Mutating an antibody Fv against a YCII-related protein

The target was a YCII-related domain-containing protein from Fundidesulfovibrio: MQADQTYLMLFEPNRPDFLQTMTDEERSVMTAHGAHCRELAAQGRVVLLGVCTDGAYGVLVFRAQSPEESRAFFEADPAVRAGIVTPRLHPFQVAMP

The starting Fv, numbered sequentially along each chain, was: VH: EVQLLESGGGLVQPGGSLRLSCAASGFTDYELEPMWVRQAPGKGLEWVSGIDDIWLFKVYADSVKGRFTISRDNSKNTLYLQMNSLRAEDTAVYYCAYYVYDKEENQFIIIWGQGTMVTVSS VL: DIQMTQSPSTLSASVGDRVTITCRASQSVGSYLAWYQQKPGKAPKLLIYKASTLQSGVPSRFSGSGSGTEFTLTISSLQPDDFATYYCQQQYDFYTFGQGTKVEIK

Structure prediction before any mutation:
Amino acid sequence: MQADQTYLMLFEPNRPDFLQTMTDEERSVMTAHGAHCRELAAQGRVVLLGVCTDGAYGVLVFRAQSPEESRAFFEADPAVRAGIVTPRLHPFQVAMP
Amino acid sequence: EVQLLESGGGLVQPGGSLRLSCAASGFTDYELEPMWVRQAPGKGLEWVSGIDDIWLFKVYADSVKGRFTISRDNSKNTLYLQMNSLRAEDTAVYYCAYYVYDKEENQFIIIWGQGTMVTVSS
Amino acid sequence: DIQMTQSPSTLSASVGDRVTITCRASQSVGSYLAWYQQKPGKAPKLLIYKASTLQSGVPSRFSGSGSGTEFTLTISSLQPDDFATYYCQQQYDFYTFGQGTKVEIK
Repeated sequence: MQADQTYLMLFEPNRPDFLQTMTDEERSVMTAHGAHCRELAAQGRVVLLGVCTDGAYGVLVFRAQSPEESRAFFEADPAVRAGIVTPRLHPFQVAMP
Repeated sequence: EVQLLESGGGLVQPGGSLRLSCAASGFTDYELEPMWVRQAPGKGLEWVSGIDDIWLFKVYADSVKGRFTISRDNSKNTLYLQMNSLRAEDTAVYYCAYYVYDKEENQFIIIWGQGTMVTVSS
Repeated sequence: DIQMTQSPSTLSASVGDRVTITCRASQSVGSYLAWYQQKPGKAPKLLIYKASTLQSGVPSRFSGSGSGTEFTLTISSLQPDDFATYYCQQQYDFYTFGQGTKVEIK
């Protein structure tokens, strides 16, 4: 059985002041984004989930069985689909916990 | 185990203000989403407000928007609800609650406080 | 806000009965729905999350189904401990509750 690979997902907001200027509509989408990420965490696949407090990125480090699976996850993300954030996906190795 | 203790309830006149506190103790690997839920006497549960723990934005039910402010002091592990311009319909038991990741079961659970009573009456 | 409507508001049943409670959302919430049990003077207890996943420690007579806008909580054989009020909660766009369904002794 192939072991899961770790990936880094960066969610770049569509503007630099997103954290300070988020609209009600965007907050609604980001709530759905949170539910999407919580589902992945419930499967035991999340290593790290957080945000750069300067607004640069949301950060998700997670496990998937293939590059295809990792890409499918963020393509289904409500925030990505709404164009509120631009995803950047990279294979990743955790060096220190 | 996470335990939650609400305080700050009491009797207040319409138009008045109260600040509720929720002290959290017993940390897990991470605390996810804090929130306030209220229940009027003999009525159902109503979500009031929460803080998104991923993107840190604050959210409010329409019934309280503009009057209530949620905040969190991480140094004290305390959640607050500032309630201004109180109305009779705000009379309720107020619970704080947290969605907490249960690492052993790979699932989210919700932990509730015992509630604190707010009565808005002339 | 997404509105959640439960039915019935009150249900009378006997021990051993099959009980069904429904919850309708004003717009799709996918599978992001939870069910709670609450007894007087106590905080709510989580029964089911993700529409159909049973919380650890909850008896197997409880089950949930549905997705999108229509959801069902079923108690296959009602027990004395099950007389309580039940709430659905959507967890897709904020966290709104249904108005509750009280299950009473017939």

All complexes were modelled, and all binding outcomes are predictions drawn from them, not measurements.

1. The first design put tryptophan in place of VH Gln107, which had no steady contact, and valine in place of VH Phe108, which lay against target Arg38, Ala41 and Ala42. Predicted binding was much weaker, leaving the starting Fv as the incumbent. Neither new CDR-H3 residue engaged the target, and valine was probably too short to replace the ring.

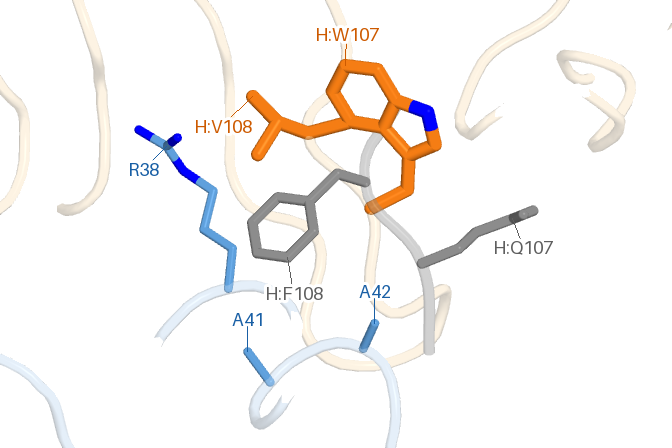
Valine at VH 108 and tryptophan at VH 107 near target Arg38, Ala41 and Ala42, with old side chains gray, new ones orange and target residues blue. In every panel, a dashed line is a polar contact in that particular model; the text goes by what most predictions agree on, which may be fewer bonds.

2. Tyrosine replaced VH Glu33, a salt-bridge partner of target Arg38, and phenylalanine replaced VL Tyr92, which rested on target Ala32 and hydrogen-bonded to it backbone to backbone. Computed binding went down, and the incumbent stayed. Both positions lost their contacts. Neutral tyrosine cannot balance arginine's charge, although either mutation could have been responsible.

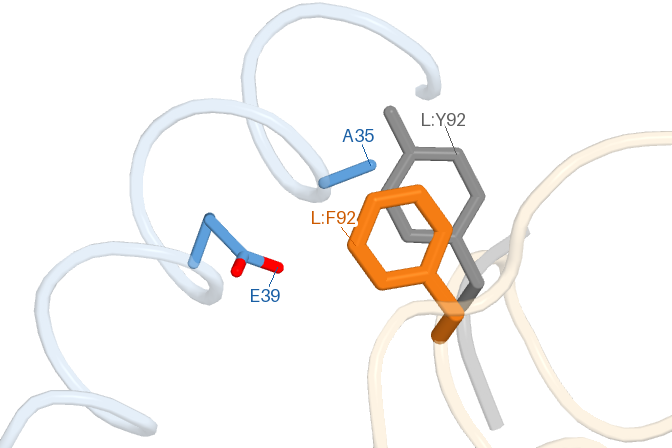
Phenylalanine at VL 92 with target Ala35 and Glu39, the old binder laid onto the new pose.

3. Arginine took the place of VH Phe108, the ring against target Arg38, Ala41 and Ala42, and isoleucine that of VL Tyr95, which grazed Arg38. The pair was computed to be strongly unfavorable and was dropped. No reliable pose emerged, so repulsion between the arginines was only a possibility.

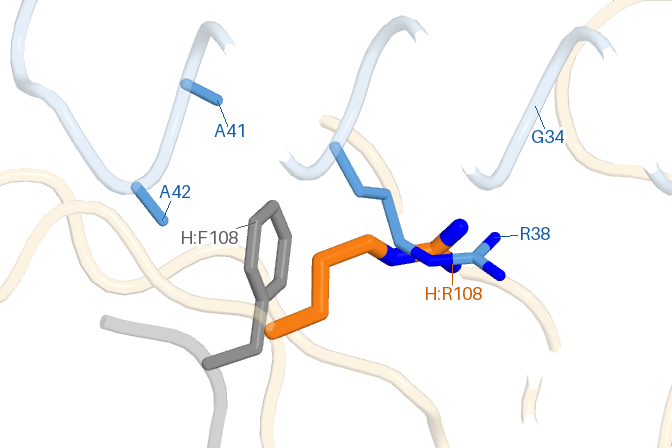
Arginine at VH 108, laid onto the earlier pose, with target Gly34, Arg38, Ala41 and Ala42.

4. The same neighbors of target Arg38 changed again, with glycine in place of VH Phe108 and lysine in place of VL Tyr95. The modelled interaction got far weaker, and the incumbent stood. Glycine offered no packing surface, and lysine brought a like charge near Arg38. A new salt bridge from VH Asp53 to that arginine evidently did not compensate.

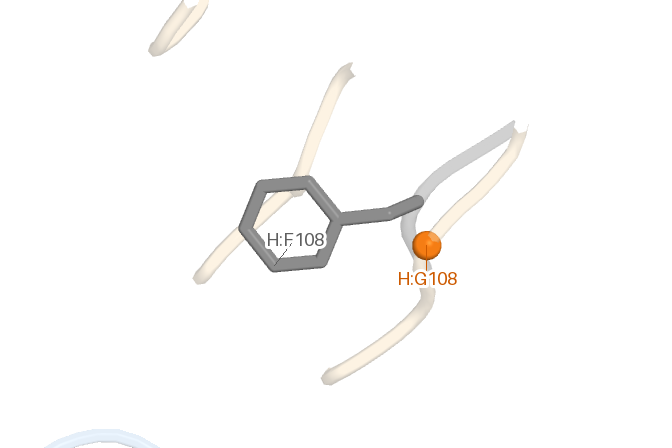
Glycine at VH 108, the old binder laid onto the new pose, with no target residue near enough to draw.

5. Glutamate replaced VH Phe108 beside target Arg38, while aspartate replaced VL Lys50, which formed a salt bridge with target Glu39. Computed binding fell sharply, so neither was kept. The pose was too uncertain to read, but both mutations plausibly hurt, one removing a ring and the other facing an acid with an acid.

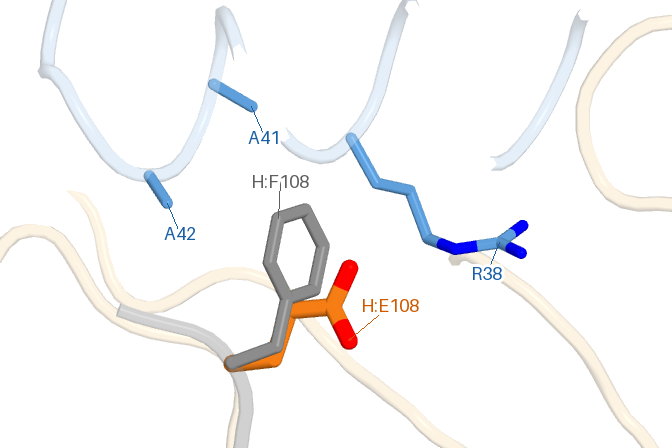
Glutamate at VH 108 with target Arg38, Ala41 and Ala42.

6. This design had tyrosine in place of VH Phe57, nestled against target Met22, Arg27 and Met30, and leucine in place of VL Gln91, which brushed target Ala35 and Arg38. Predicted binding was far weaker, and the design was discarded. A hydroxyl might sit poorly among methionines, but no dependable pose supported that explanation.

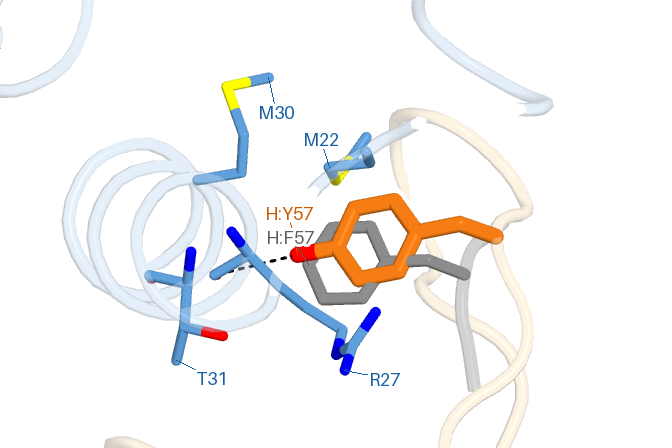
Tyrosine at VH 57 with target Met22, Arg27, Met30 and Thr31.

7. Glutamine replaced VH Tyr101, which packed against target Ala41 and hydrogen-bonded to its backbone, and proline replaced VH Phe108, which shared that alanine. The modelled interaction weakened greatly, and the incumbent remained. The Fv could not be placed with confidence. Losing both rings, or constraining the backbone with proline, may have disrupted CDR-H3.

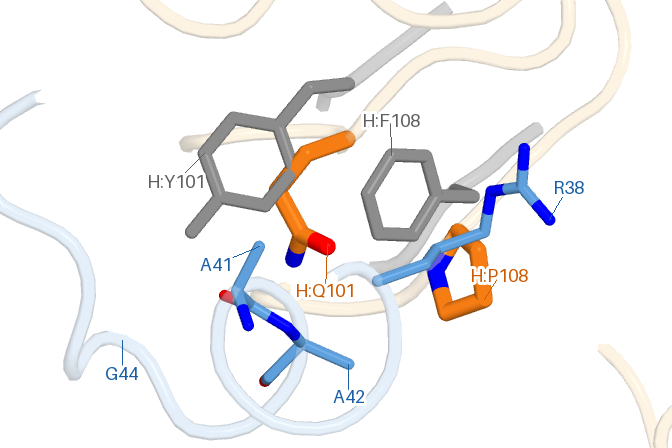
Glutamine at VH 101 and proline at VH 108 with target Arg38, Ala41, Ala42 and Gly44.

8. Arginine went in place of VH Asn106, which lay on target Gly44, and tyrosine in place of VL Phe94, which skimmed target Arg27 and Thr31. Computed binding went down, and both were rejected. Arginine still met Gly44, tyrosine touched the target only lightly, and VH Asp53 gained a salt bridge to target Arg38. These contacts did not explain the decline.

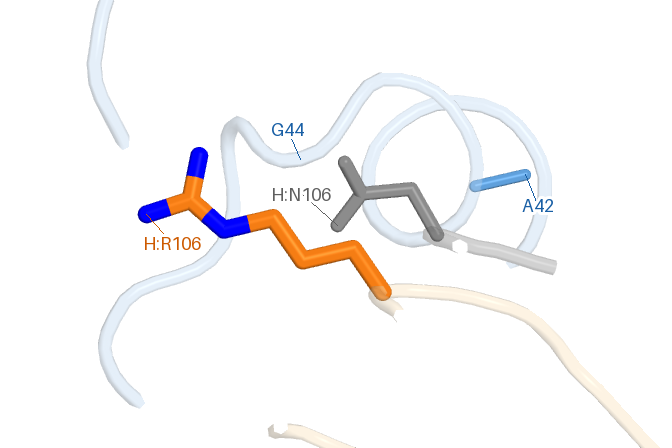
Arginine at VH 106 with target Ala42 and Gly44.

9. Lysine replaced VH Asp52, which just reached target Met30, and phenylalanine replaced VL Tyr95, at the edge of target Arg38. The combination was computed to be unfavorable, so the starting Fv remained the incumbent. Neither new residue held a contact, and VL Tyr92 lost its packing against target Ala32, suggesting that even marginal residues helped position their neighbors.

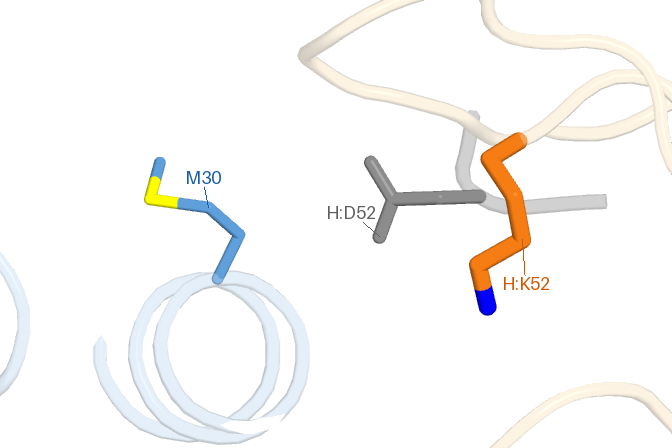
Lysine at VH 52 with target Met30.

10. Asparagine took the place of VL Tyr32, which rested on target Ala35, and leucine that of VL Gln91, lightly touching Ala35 and target Arg38. Predicted binding was stronger, and this design became the incumbent. Both new residues made only glancing contact, but VH Tyr99 now packed against Arg38, while VL Lys50 lost its salt bridge to target Glu39. Less bulk at VL 32 may have let the Fv settle differently. The same leucine had appeared in design 6, so its effect could not be judged apart from its partner.

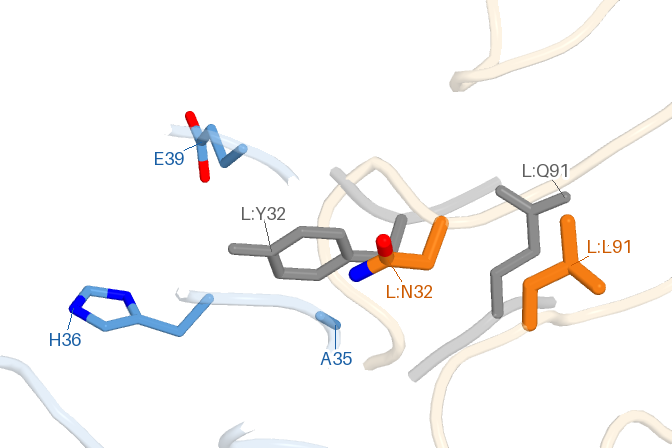
Asparagine at VL 32 and leucine at VL 91 with target Ala35, His36 and Glu39.

11. Alanine replaced VH Tyr99, now against target Arg38, and glutamate replaced VH Phe108, against Arg38 and target Ala41. Computed binding dropped steeply, and design 10 stayed the incumbent. Alanine made no lasting contact. The glutamate and VH Asp53 formed salt bridges with Arg38, while VH Glu33 lost its own. Added charge pairing apparently could not substitute for aromatic packing.

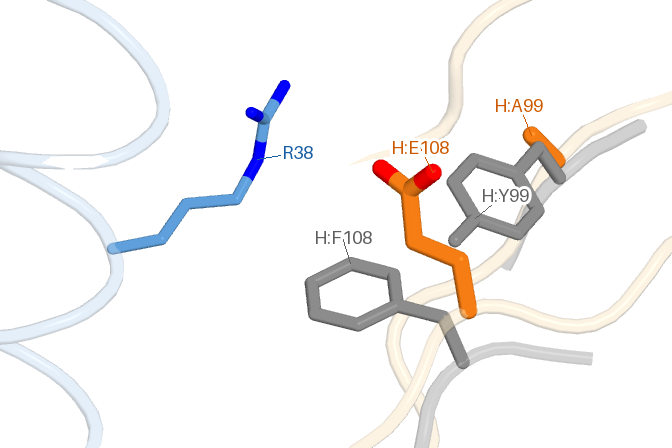
Glutamate at VH 108 and alanine at VH 99 with target Arg38, the old binder laid onto the new pose.

12. Valine went in place of VL Asn32, which grazed target Ala35, and leucine in place of VL Phe94, which in the incumbent lay against target Arg27 and Ser28. The modelled interaction got weaker, and neither was retained. Valine only brushed target Glu39, and leucine target Thr31. The lost ring packing was a likely cost.

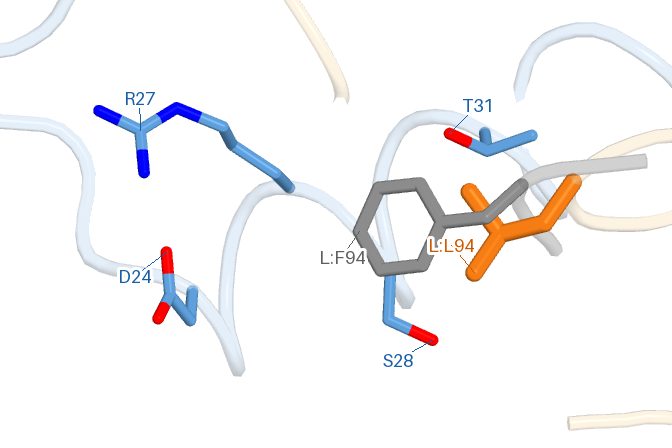
Leucine at VL 94 with target Asp24, Arg27, Ser28 and Thr31.

13. Alanine replaced VH Ile54, which fitted against target Gly34 and Leu49, and tyrosine replaced VL Phe94, on target Arg27 and Ser28. Predicted binding was much weaker, and the incumbent held. No trustworthy pose resulted. Alanine may have left a hydrophobic gap, but tyrosine at VL 94, also present in design 8, could have contributed.

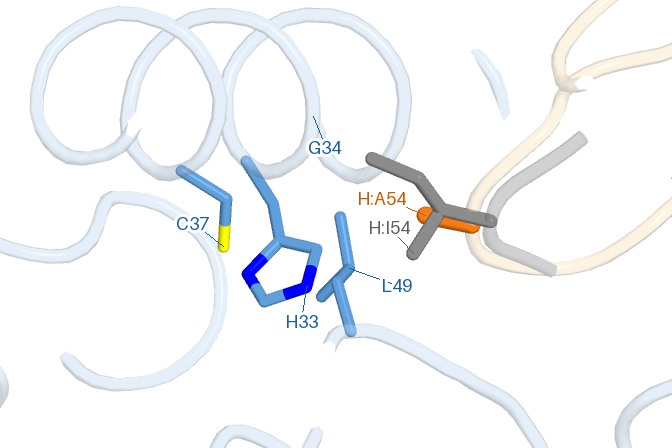
Alanine at VH 54 with target His33, Gly34, Cys37 and Leu49.

14. Threonine went in place of both VH Lys58, which skimmed target Arg27, and VL Asp93, which packed against and hydrogen-bonded to target Ser28. Computed binding went up, making this the new incumbent. VL Thr93 bonded to both the side chain and backbone of Ser28 and packed against target Thr31, while VL Leu91 gained a backbone hydrogen bond to target Arg38. Threonine's hydroxyl and methyl seemed to suit this partly polar helix face. VH Thr58 still scarcely touched Arg27, though removing a positive charge there may also have helped.

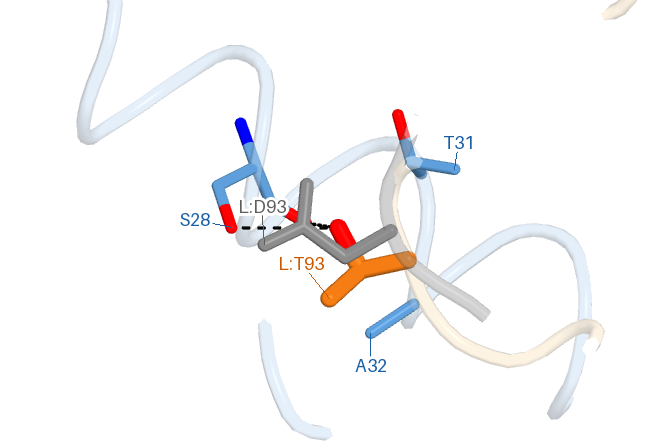
Threonine at VL 93 with target Ser28, Thr31 and Ala32.

15. Glutamine replaced VH Tyr101, with its packing and hydrogen bond to target Ala41, and asparagine replaced VL Tyr95, now resting on target Thr31. The pair was computed to be unfavorable, and design 14 stood. Neither amide kept a steady contact, probably for lack of tyrosine's reach and flat surface.

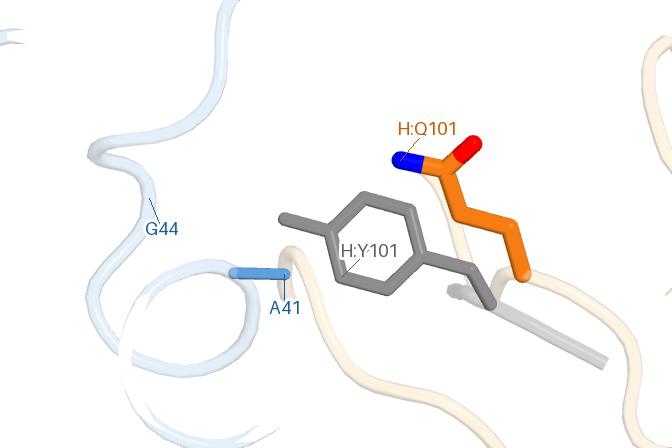
Glutamine at VH 101 with target Ala41 and Gly44.

16. Arginine took the place of VH Leu56, against target Val51, and leucine that of VH Phe108, against target Arg38 and Ala41. Predicted binding was weaker, and the incumbent was kept. Both positions disengaged, and VH Trp55 lost its packing against target Phe11, Phe18 and Val85. The charge beside it may have unsettled this tryptophan, and leucine apparently could not stand in for the ring.

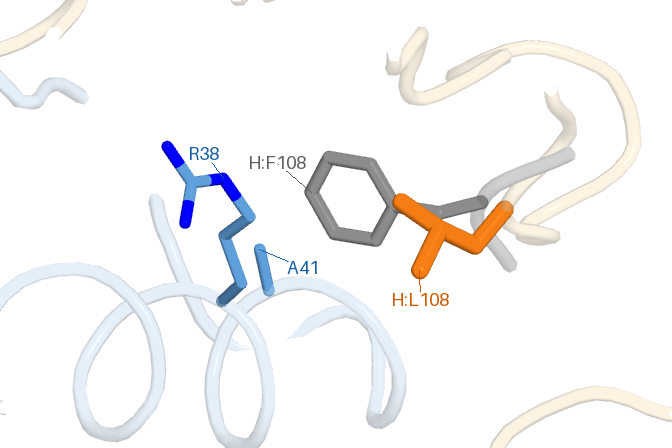
Leucine at VH 108 with target Arg38 and Ala41.

The best overall was design 14, carrying VH Thr58 and VL Asn32, Leu91 and Thr93. Its modelled interface was confident, and its predicted binding was much stronger than the starting Fv's: VH: EVQLLESGGGLVQPGGSLRLSCAASGFTDYELEPMWVRQAPGKGLEWVSGIDDIWLFTVYADSVKGRFTISRDNSKNTLYLQMNSLRAEDTAVYYCAYYVYDKEENQFIIIWGQGTMVTVSS VL: DIQMTQSPSTLSASVGDRVTITCRASQSVGSNLAWYQQKPGKAPKLLIYKASTLQSGVPSRFSGSGSGTEFTLTISSLQPDDFATYYCQQLYTFYTFGQGTKVEIK

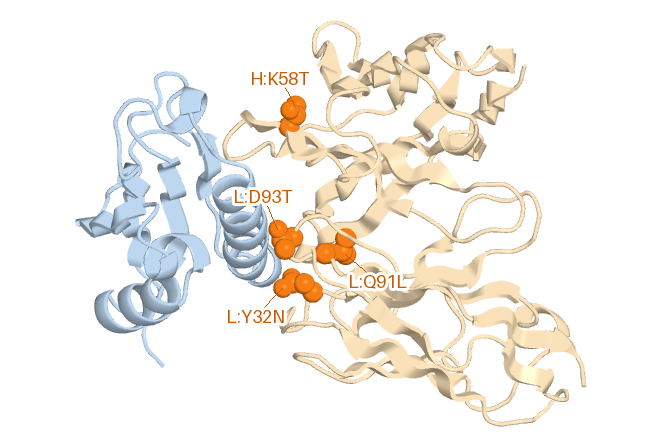
The final complex, with the target pale blue, the binder pale orange and the mutated side chains as orange spheres.

The predictions favored a hydrophobic CDR-H2. VH Trp55, never itself mutated, lay among target residues including Phe11, Pro13, Phe18, Met30, Val51 and Tyr57 and hydrogen-bonded to target His33. Around it, aliphatic VH Ile54 and Leu56 met target Leu49 and Val51, and aromatic VH Phe57 met target Met22, Arg27 and Met30.

At target Arg38 and Ala41, the models favored an acid at VH 33 and rings at VH 99, 101 and 108. Every design lacking VH Phe108 fared worse. Along the target helix from Arg27 to Ala32, they favored threonine at VL 93 amid aromatic VL Tyr92, Phe94 and Tyr95, with asparagine and leucine together at VL 32 and 91.

The predictions argued against shrinking these rings, trading them for salt bridges, or putting positive charge near target Arg38 or the hydrophobic patch. The salt bridge to target Glu39 appeared dispensable. Because mutations always came in pairs, each single-position preference remained an inference.